# Shaping a minibinder against a NIPSNAP domain-containing protein

The target was a bacterial NIPSNAP domain-containing protein, possibly a single domain of it. Its site was a largely helical surface, with hydrophobic side chains set among charged ones and an acidic loop alongside.

Target sequence: MDLSAIVQDIHRLNHQLELFERKYGVMSYTFYESYISGEEPGNDAWVLDFEKWAGLYEVWRDRQQAYEDAVQHIREEQPSLSKVIQAVAA

Starting minibinder, 93 residues: MKDFKEILDEISEEYGEEVRDFAEKLYEEFLKALDKYYGKNNLDELFDYLDKLNREAFEEIKEKLKLSRKSLVKIWRGFRKLYVNFIKKFLER

The two are predicted to dock like this:
């Protein structure tokens, strides 16, 4: 598992989420809680946007968990942030 | 994990065979997209292609079947499950 690749995936997903956040004026977390609990899109064009936004947020959460798991594994073997940062910067 | 056949069966039970056939066709196009992007590191191109497929399918089913917005949301909720799984596999490969 490559920590640098997970970070890149998270940044790519953040970019997509940010586009929706700017378009609709709410943060993805707020959108997701309301939408998944049953709020209906206000027009037909929003159906595709909201479904994509929700899906991207779900993938983002999965990548966040993968990041946390990878960091936990590194800490168990090498509990030094400096070594992790130096490996990525090299 | 729920597989694609289970999703199609749910769609058929709720929306009928015409919608199921449409979903199956769209799923086949998603599979082609995954195969087309195998070994590539361009998530944006995959997103753009899937957006095109989804928009075309959405307009076609809305025109042909005159479904309510609520029904369209339920159908695309099923498609969201499909493409989230594809994206996860694409990222993990």
């Amino acid at each position: 598992m490559d920590l640098s690749a997970i970070v890149q995936d998270i940044h790519r997903l953040n970019h997509q989420l940010e586009l929706f956040e700017r378009k609709y004026g709410v943060m993805s977390y707020t959108f997701y809680e309301s939408y998944i609990s049953g709020e209906e899109p206000g027009n037909d064009a929003w159906v595709l946007d909201f479904e994509k936004w929700a899906g991207l947020y779900e993938v983002w959460r999965d990548r966040q968990q993968a990041y946390e798991d990878a960091v936990q594994h590194i800490r168990e073997e090498q509990p030094s942030l400096s070594k992790v940062i130096q490996a990525v910067a090299a | 994990m729920k597989d694609f056949k289970e999703i199609l069966d749910e769609i058929s039970e709720e929306y009928g065979e015409e919608v199921r056939d449409f979903a199956e066709k769209l799923y086949e196009e998603f599979l082609k997209a995954l195969d087309k992007y195998y070994g590539k590191n361009n998530l944006d191109e995959l997103f753009d292609y899937l957006d095109k497929l989804n928009r075309e399918a959405f307009e076609e089913i809305k025109e042909k079947l005159k479904l309510s917005r609520k029904s369209l949301v339920k159908i695309w909720r099923g498609f969201r499950k499909l493409y989230v799984n594809f994206i996860k596999k694409f990222l993990e490969r």

All structures and binding effects described here were computed, not observed in experiments. Each candidate was made from the best design so far, called the parent, and compared with it. Mutations always refer to the binder.

## Helix 4 and the neighbouring face of helix 3

The first candidate was Arg80→Leu/Leu91→Ile. Binder Arg80 had lain over target Ala54 and Gly55 while forming salt bridges with Glu51 and Glu58, and binder Leu91 had touched target Asp9 and Arg63. Predicted affinity fell sharply. Isoleucine kept its position's contacts, but leucine could not pair with the glutamates, making the lost charge the likelier cause.

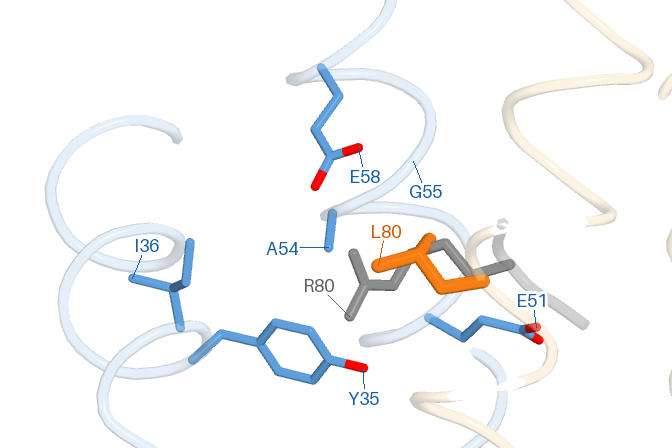
Arg80→Leu near target Glu51 and Glu58, with the old side chain gray, the new one orange and target residues blue. Throughout, dashed lines are the polar contacts of just the one model drawn; the discussion ignores those that don't recur across predictions.

In Arg55→His/Phe58→Leu/Arg69→Tyr/Arg80→Asn, position 80 changed again. Arg55 had grazed target Leu48, Phe58 had covered target Val47 and Leu48, and Arg69 had engaged target Gly42, Asn43, Asp44 and Val47. The candidate was far inferior by the score. It could not be placed reliably on the target, so no single mutation could be blamed.

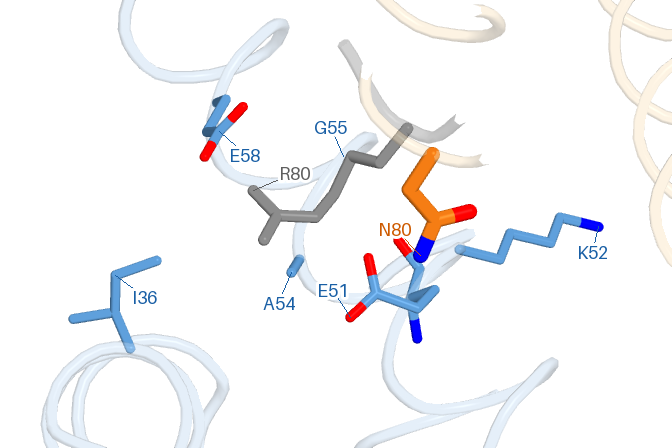
Arg80→Asn, laid onto the parent's pose, near target Glu51, Ala54 and Glu58.

Val84→Ser replaced a side chain resting on target Gly55 and Val59. It was predicted to impair binding. Serine hydrogen-bonded to the Gly55 backbone, but this apparently did not repay the loss of nonpolar packing.

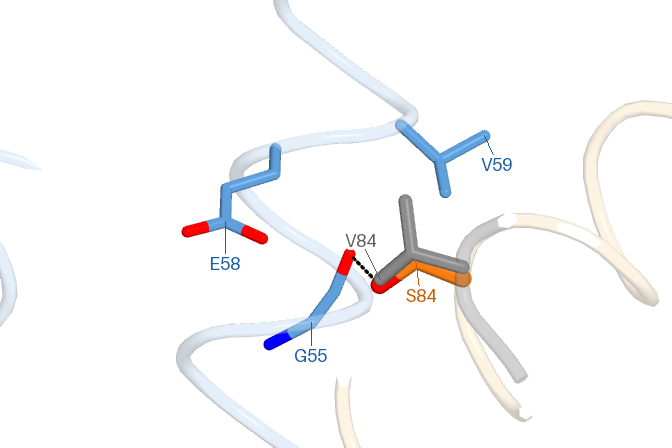
Val84→Ser beside target Gly55, Glu58 and Val59.

Phe47→Thr/Phe58→Tyr/Arg77→Glu/Val84→His revisited positions 58 and 84. It also altered Phe47, which had touched target Gln16 and Leu56, and Arg77, which had brushed target Glu51. Predicted affinity dropped steeply. No dependable complex emerged to explain why, though a new negative charge near Glu51 may have contributed.

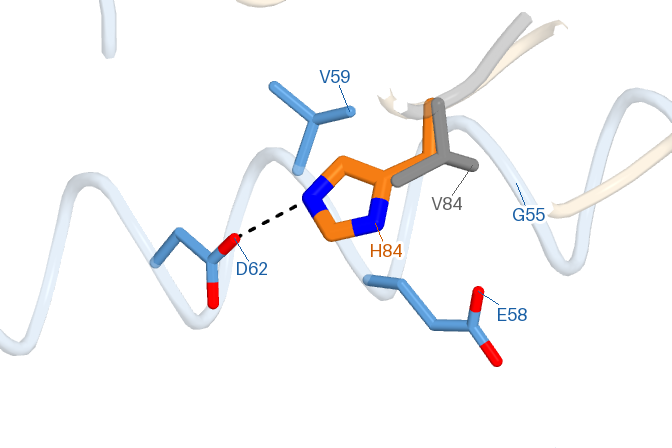
Val84→His among target Gly55, Glu58, Val59 and Asp62.

Leu91→Val shortened the side chain lying against target Asp9 and Arg63. It was expected to hurt binding. Valine retained both partners, so the contacts did not explain the decline.

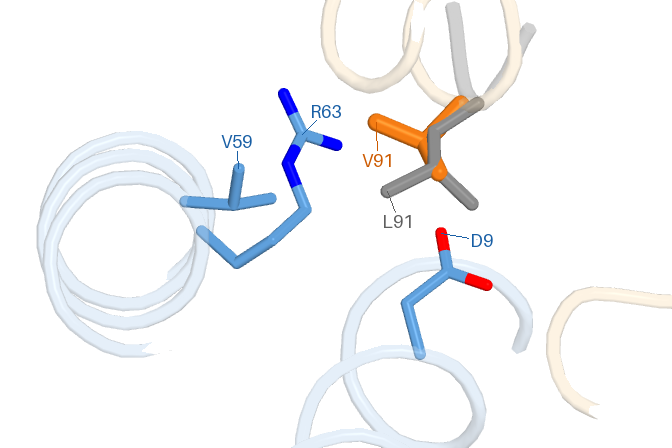
Leu91→Val near target Asp9, Val59 and Arg63.

Next came Leu72→Val/Arg80→Tyr/Tyr83→Phe/Val84→Thr. Alongside the contacts of positions 80 and 84, Leu72 had skimmed target Val47, and Tyr83 had hydrogen-bonded to the backbone of target Glu51. The set was predicted to impair binding severely. Its placement was too uncertain to interpret, although tyrosine lacks arginine's charge and phenylalanine lacks a hydrogen-bonding hydroxyl.

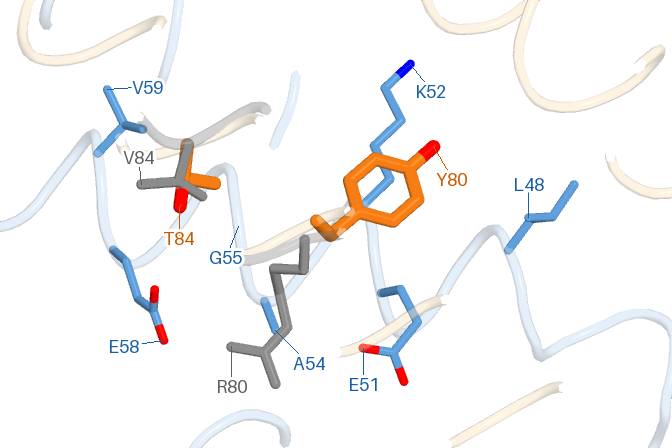
Arg80→Tyr/Val84→Thr facing target Glu51, Gly55, Glu58 and Val59.

Lys88→Ala trimmed a residue that had leaned on target Asp62. Predicted affinity fell. Alanine made no lasting contact, probably because it was too short to reach the target.

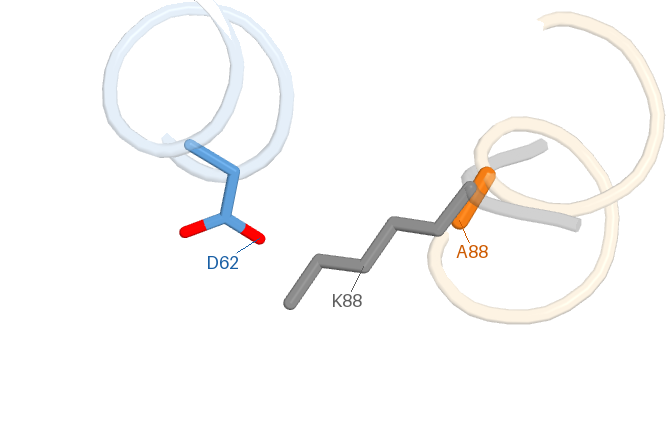
Lys88→Ala opposite target Asp62.

## Helix 3 and the approach to the acidic loop

Arg55→Leu changed a residue that had only just reached target Leu48. Predicted affinity rose, and this candidate became the parent. Leucine packed against Leu48, plausibly a better match for that hydrophobic side chain than a charged arginine. Elsewhere, binder Asp44 gained a hydrogen bond to target Gln16, and binder Tyr83 met target Lys52.

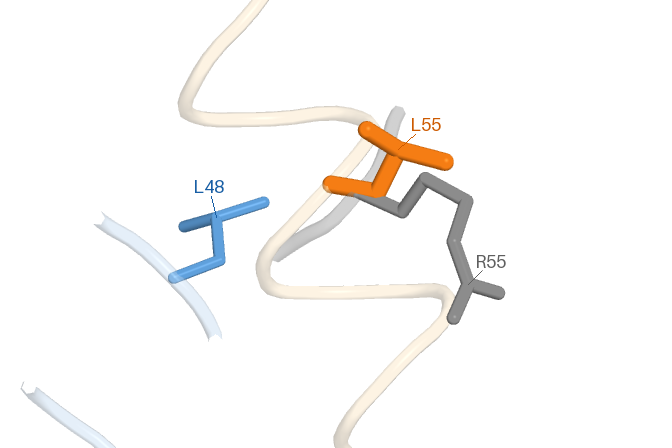
Arg55→Leu beside target Leu48.

Leu43→Phe enlarged the residue lying along target Arg12. The candidate was inferior by the score. The ring still touched only Arg12, suggesting that its extra bulk found no use in this parent.

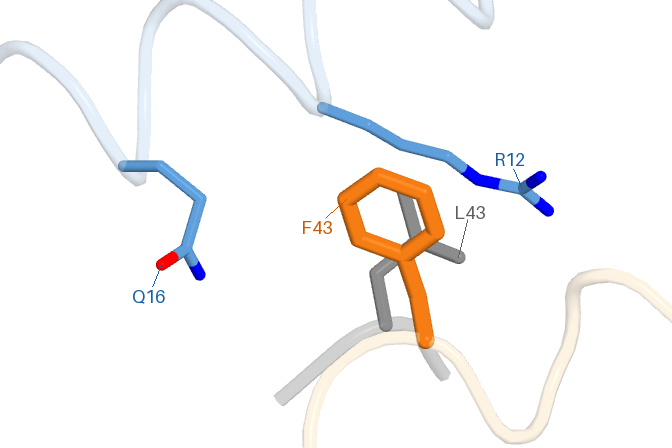
Leu43→Phe near target Arg12 and Gln16.

Asn41→Phe/Phe58→Trp/Arg69→His/Lys70→Ile followed. The Asn41 backbone had hydrogen-bonded to target Arg12, Phe58 and Arg69 had both engaged target Asp44 and Val47, and Lys70 had grazed target Glu40. Predicted affinity fell a long way. Phe41 made no stable contact, His69 offered a hydrogen bond in place of the salt bridge to target Asp44, and binder Leu55 left target Leu48. Any of these changes could have mattered.

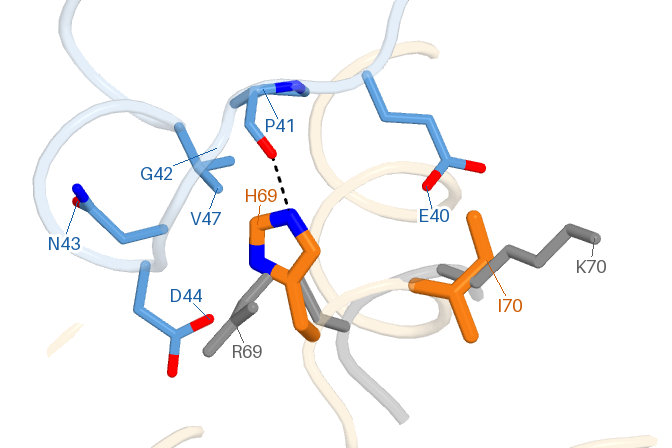
Arg69→His/Lys70→Ile along target Glu40 through Asp44.

Asn41→Leu/Arg77→Ile changed the same loop residue beside target Arg12, plus an arginine lightly touching target Gly38 and Glu51. The pair was expected to hurt binding. Position 41 again lost its backbone hydrogen bond, hinting that asparagine helped shape the binder's loop, while isoleucine scarcely reached Glu51.

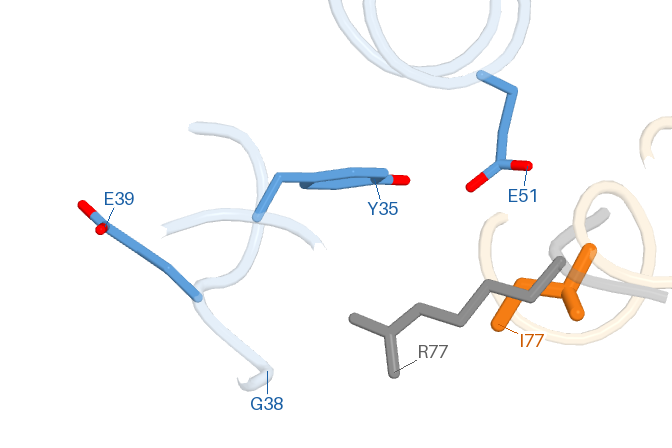
Arg77→Ile near target Tyr35, Gly38, Glu39 and Glu51.

Phe47→Leu/Phe58→Tyr/Val73→Ser/Trp76→Phe altered the central packing. Phe47 had touched target Gln16, Lys52 and Leu56, while the other three had clustered around target Val47 and Leu48. The candidate was superior by the score, and all four mutations were carried forward. Leu47 kept its predecessor's partners, Tyr58 hydrogen-bonded to target Asp44, and Ser73 and Phe76 stayed on target Val47 and Leu48, respectively. Binder Arg77 now reached target Tyr35 and its backbone. Smaller side chains may have let the helices settle differently, but no mutation could be credited alone.

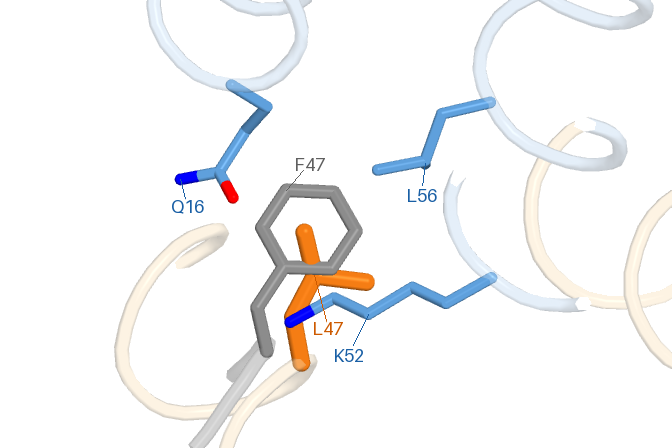
Phe47→Leu among target Gln16, Lys52 and Leu56.

## The charged rim and its neighbours

Lys88→Gln replaced a lysine that now touched target Val59 and formed a salt bridge with Asp62. Predicted affinity was essentially unchanged, and the parent was retained. Glutamine kept only the Val59 contact. Taken with the earlier alanine, this suggested that reach mattered more here than charge.

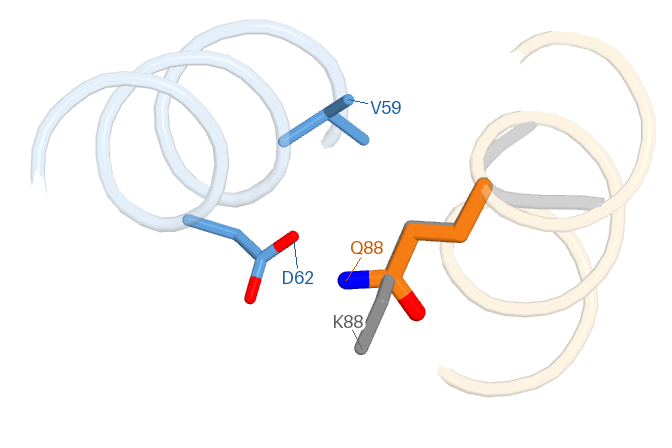
Lys88→Gln beside target Val59 and Asp62.

In Leu47→Ile/Tyr58→His/Lys62→His/Arg77→Trp, the outgoing leucine had touched target Gln16, Lys52 and Leu56. Tyr58 and Lys62 had both engaged target Asp44, and Arg77 had hydrogen-bonded to the backbone of target Tyr35 and Glu39. The combination was predicted to impair binding greatly. Neither histidine held target Asp44, isoleucine lost target Lys52, and tryptophan merely brushed target Ile36. Losing several polar anchors together was the probable cost.

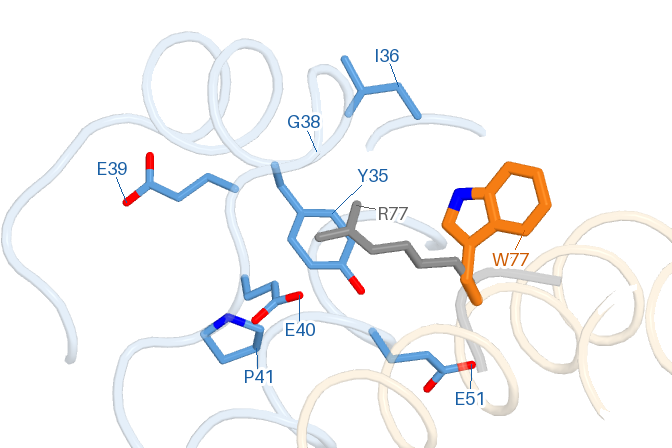
Arg77→Trp near target Tyr35, Ile36, Glu39 and Glu51.

Asp44→Tyr/Leu55→Met/Lys70→Phe/Arg77→Gln changed the partners of target Gln16, Leu48, Glu40 and Tyr35, respectively. The candidate was about level by the score and was not adopted. Tyr44 spread across target Arg12, His15 and Gln16. That gain perhaps offset looser packing by Met55, the missing salt bridge at position 70 and the missing backbone hydrogen bonds from position 77.

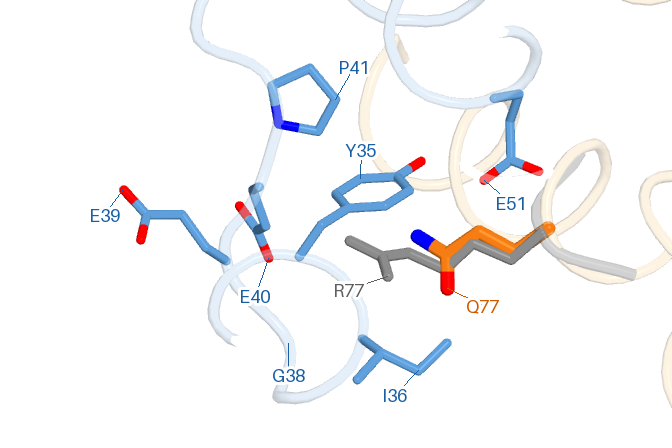
Arg77→Gln near target Tyr35, Gly38, Glu39 and Glu51.

Lys40→Phe/Leu55→Lys/Ser73→Met/Glu92→Lys came next. Lys40 and Glu92 had formed salt bridges with target Asp9 and Arg63, while Leu55 and Ser73 had touched target Leu48 and Val47. Predicted affinity fell. Lys55 still met target Leu48, and Met73 reached target Tyr35, Glu40 and Pro41. Both salt bridges vanished, however, which may have outweighed the new packing.

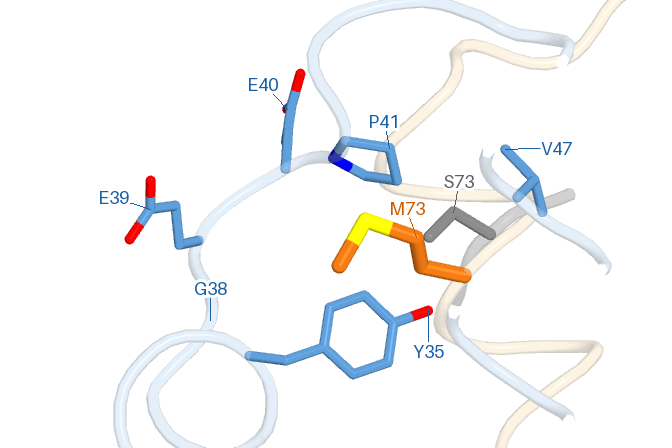
Ser73→Met among target Tyr35, Glu40, Pro41 and Val47.

Met1→Ser/Leu43→Phe changed a terminal residue with no persistent target contact and the leucine on target Arg12. The pair was predicted to improve binding and was kept. Ser1 stayed out of contact, but Phe43 now reached target Leu13 as well as Arg12, and the backbone of binder Lys40 hydrogen-bonded to that arginine. Leu43→Phe alone had been unfavorable in an earlier parent. The intervening Phe47→Leu, one helical turn away, may have made room for the ring, although an effect of Ser1 could not be excluded.

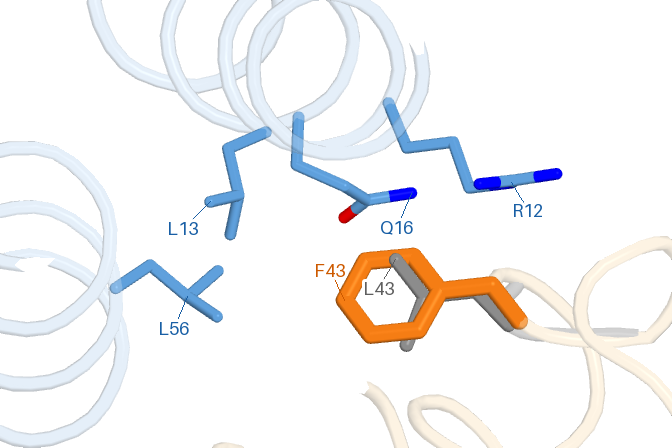
Leu43→Phe among target Arg12, Leu13, Gln16 and Leu56.

## The interface as a whole

That last candidate was the best overall and far superior to the start by the score, with a confidently modelled interface. It carried Met1→Ser/Leu43→Phe/Phe47→Leu/Arg55→Leu/Phe58→Tyr/Val73→Ser/Trp76→Phe.

Final sequence: SKDFKEILDEISEEYGEEVRDFAEKLYEEFLKALDKYYGKNNFDELLDYLDKLNLEAYEEIKEKLKLSRKSLSKIFRGFRKLYVNFIKKFLER

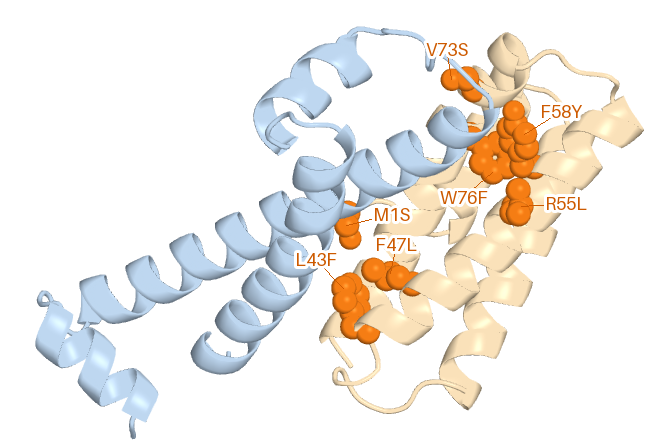
The final complex, with the target pale blue, the binder pale orange and side chains that differ from the start as orange spheres.

The predictions favored a binder that covered the target's nonpolar patches. Leu55, Tyr58 and Phe76 gathered on target Leu48, with the tyrosine also reaching target Val47 and Asp44, while Val84 and Ile87 covered target Val59. Single mutations gave the clearest support for leucine at binder positions 55 and 91, nonpolar valine at 84 and a long side chain at 88. Phenylalanine at 43 was favored only in a background that included leucine at 47.

Around this core, the favored designs kept complementary charges: binder Arg80 at target Glu51 and Glu58, binder Lys62 and Arg69 near target Asp44, and binder Lys40 and Glu92 facing target Asp9 and Arg63. The predictions argued against serine at binder position 84, alanine at 88 and valine at 91. Less certainly, because those mutations came in groups, they also argued against replacing binder Arg69 or Arg80, or putting a hydrophobic residue in place of binder Asn41.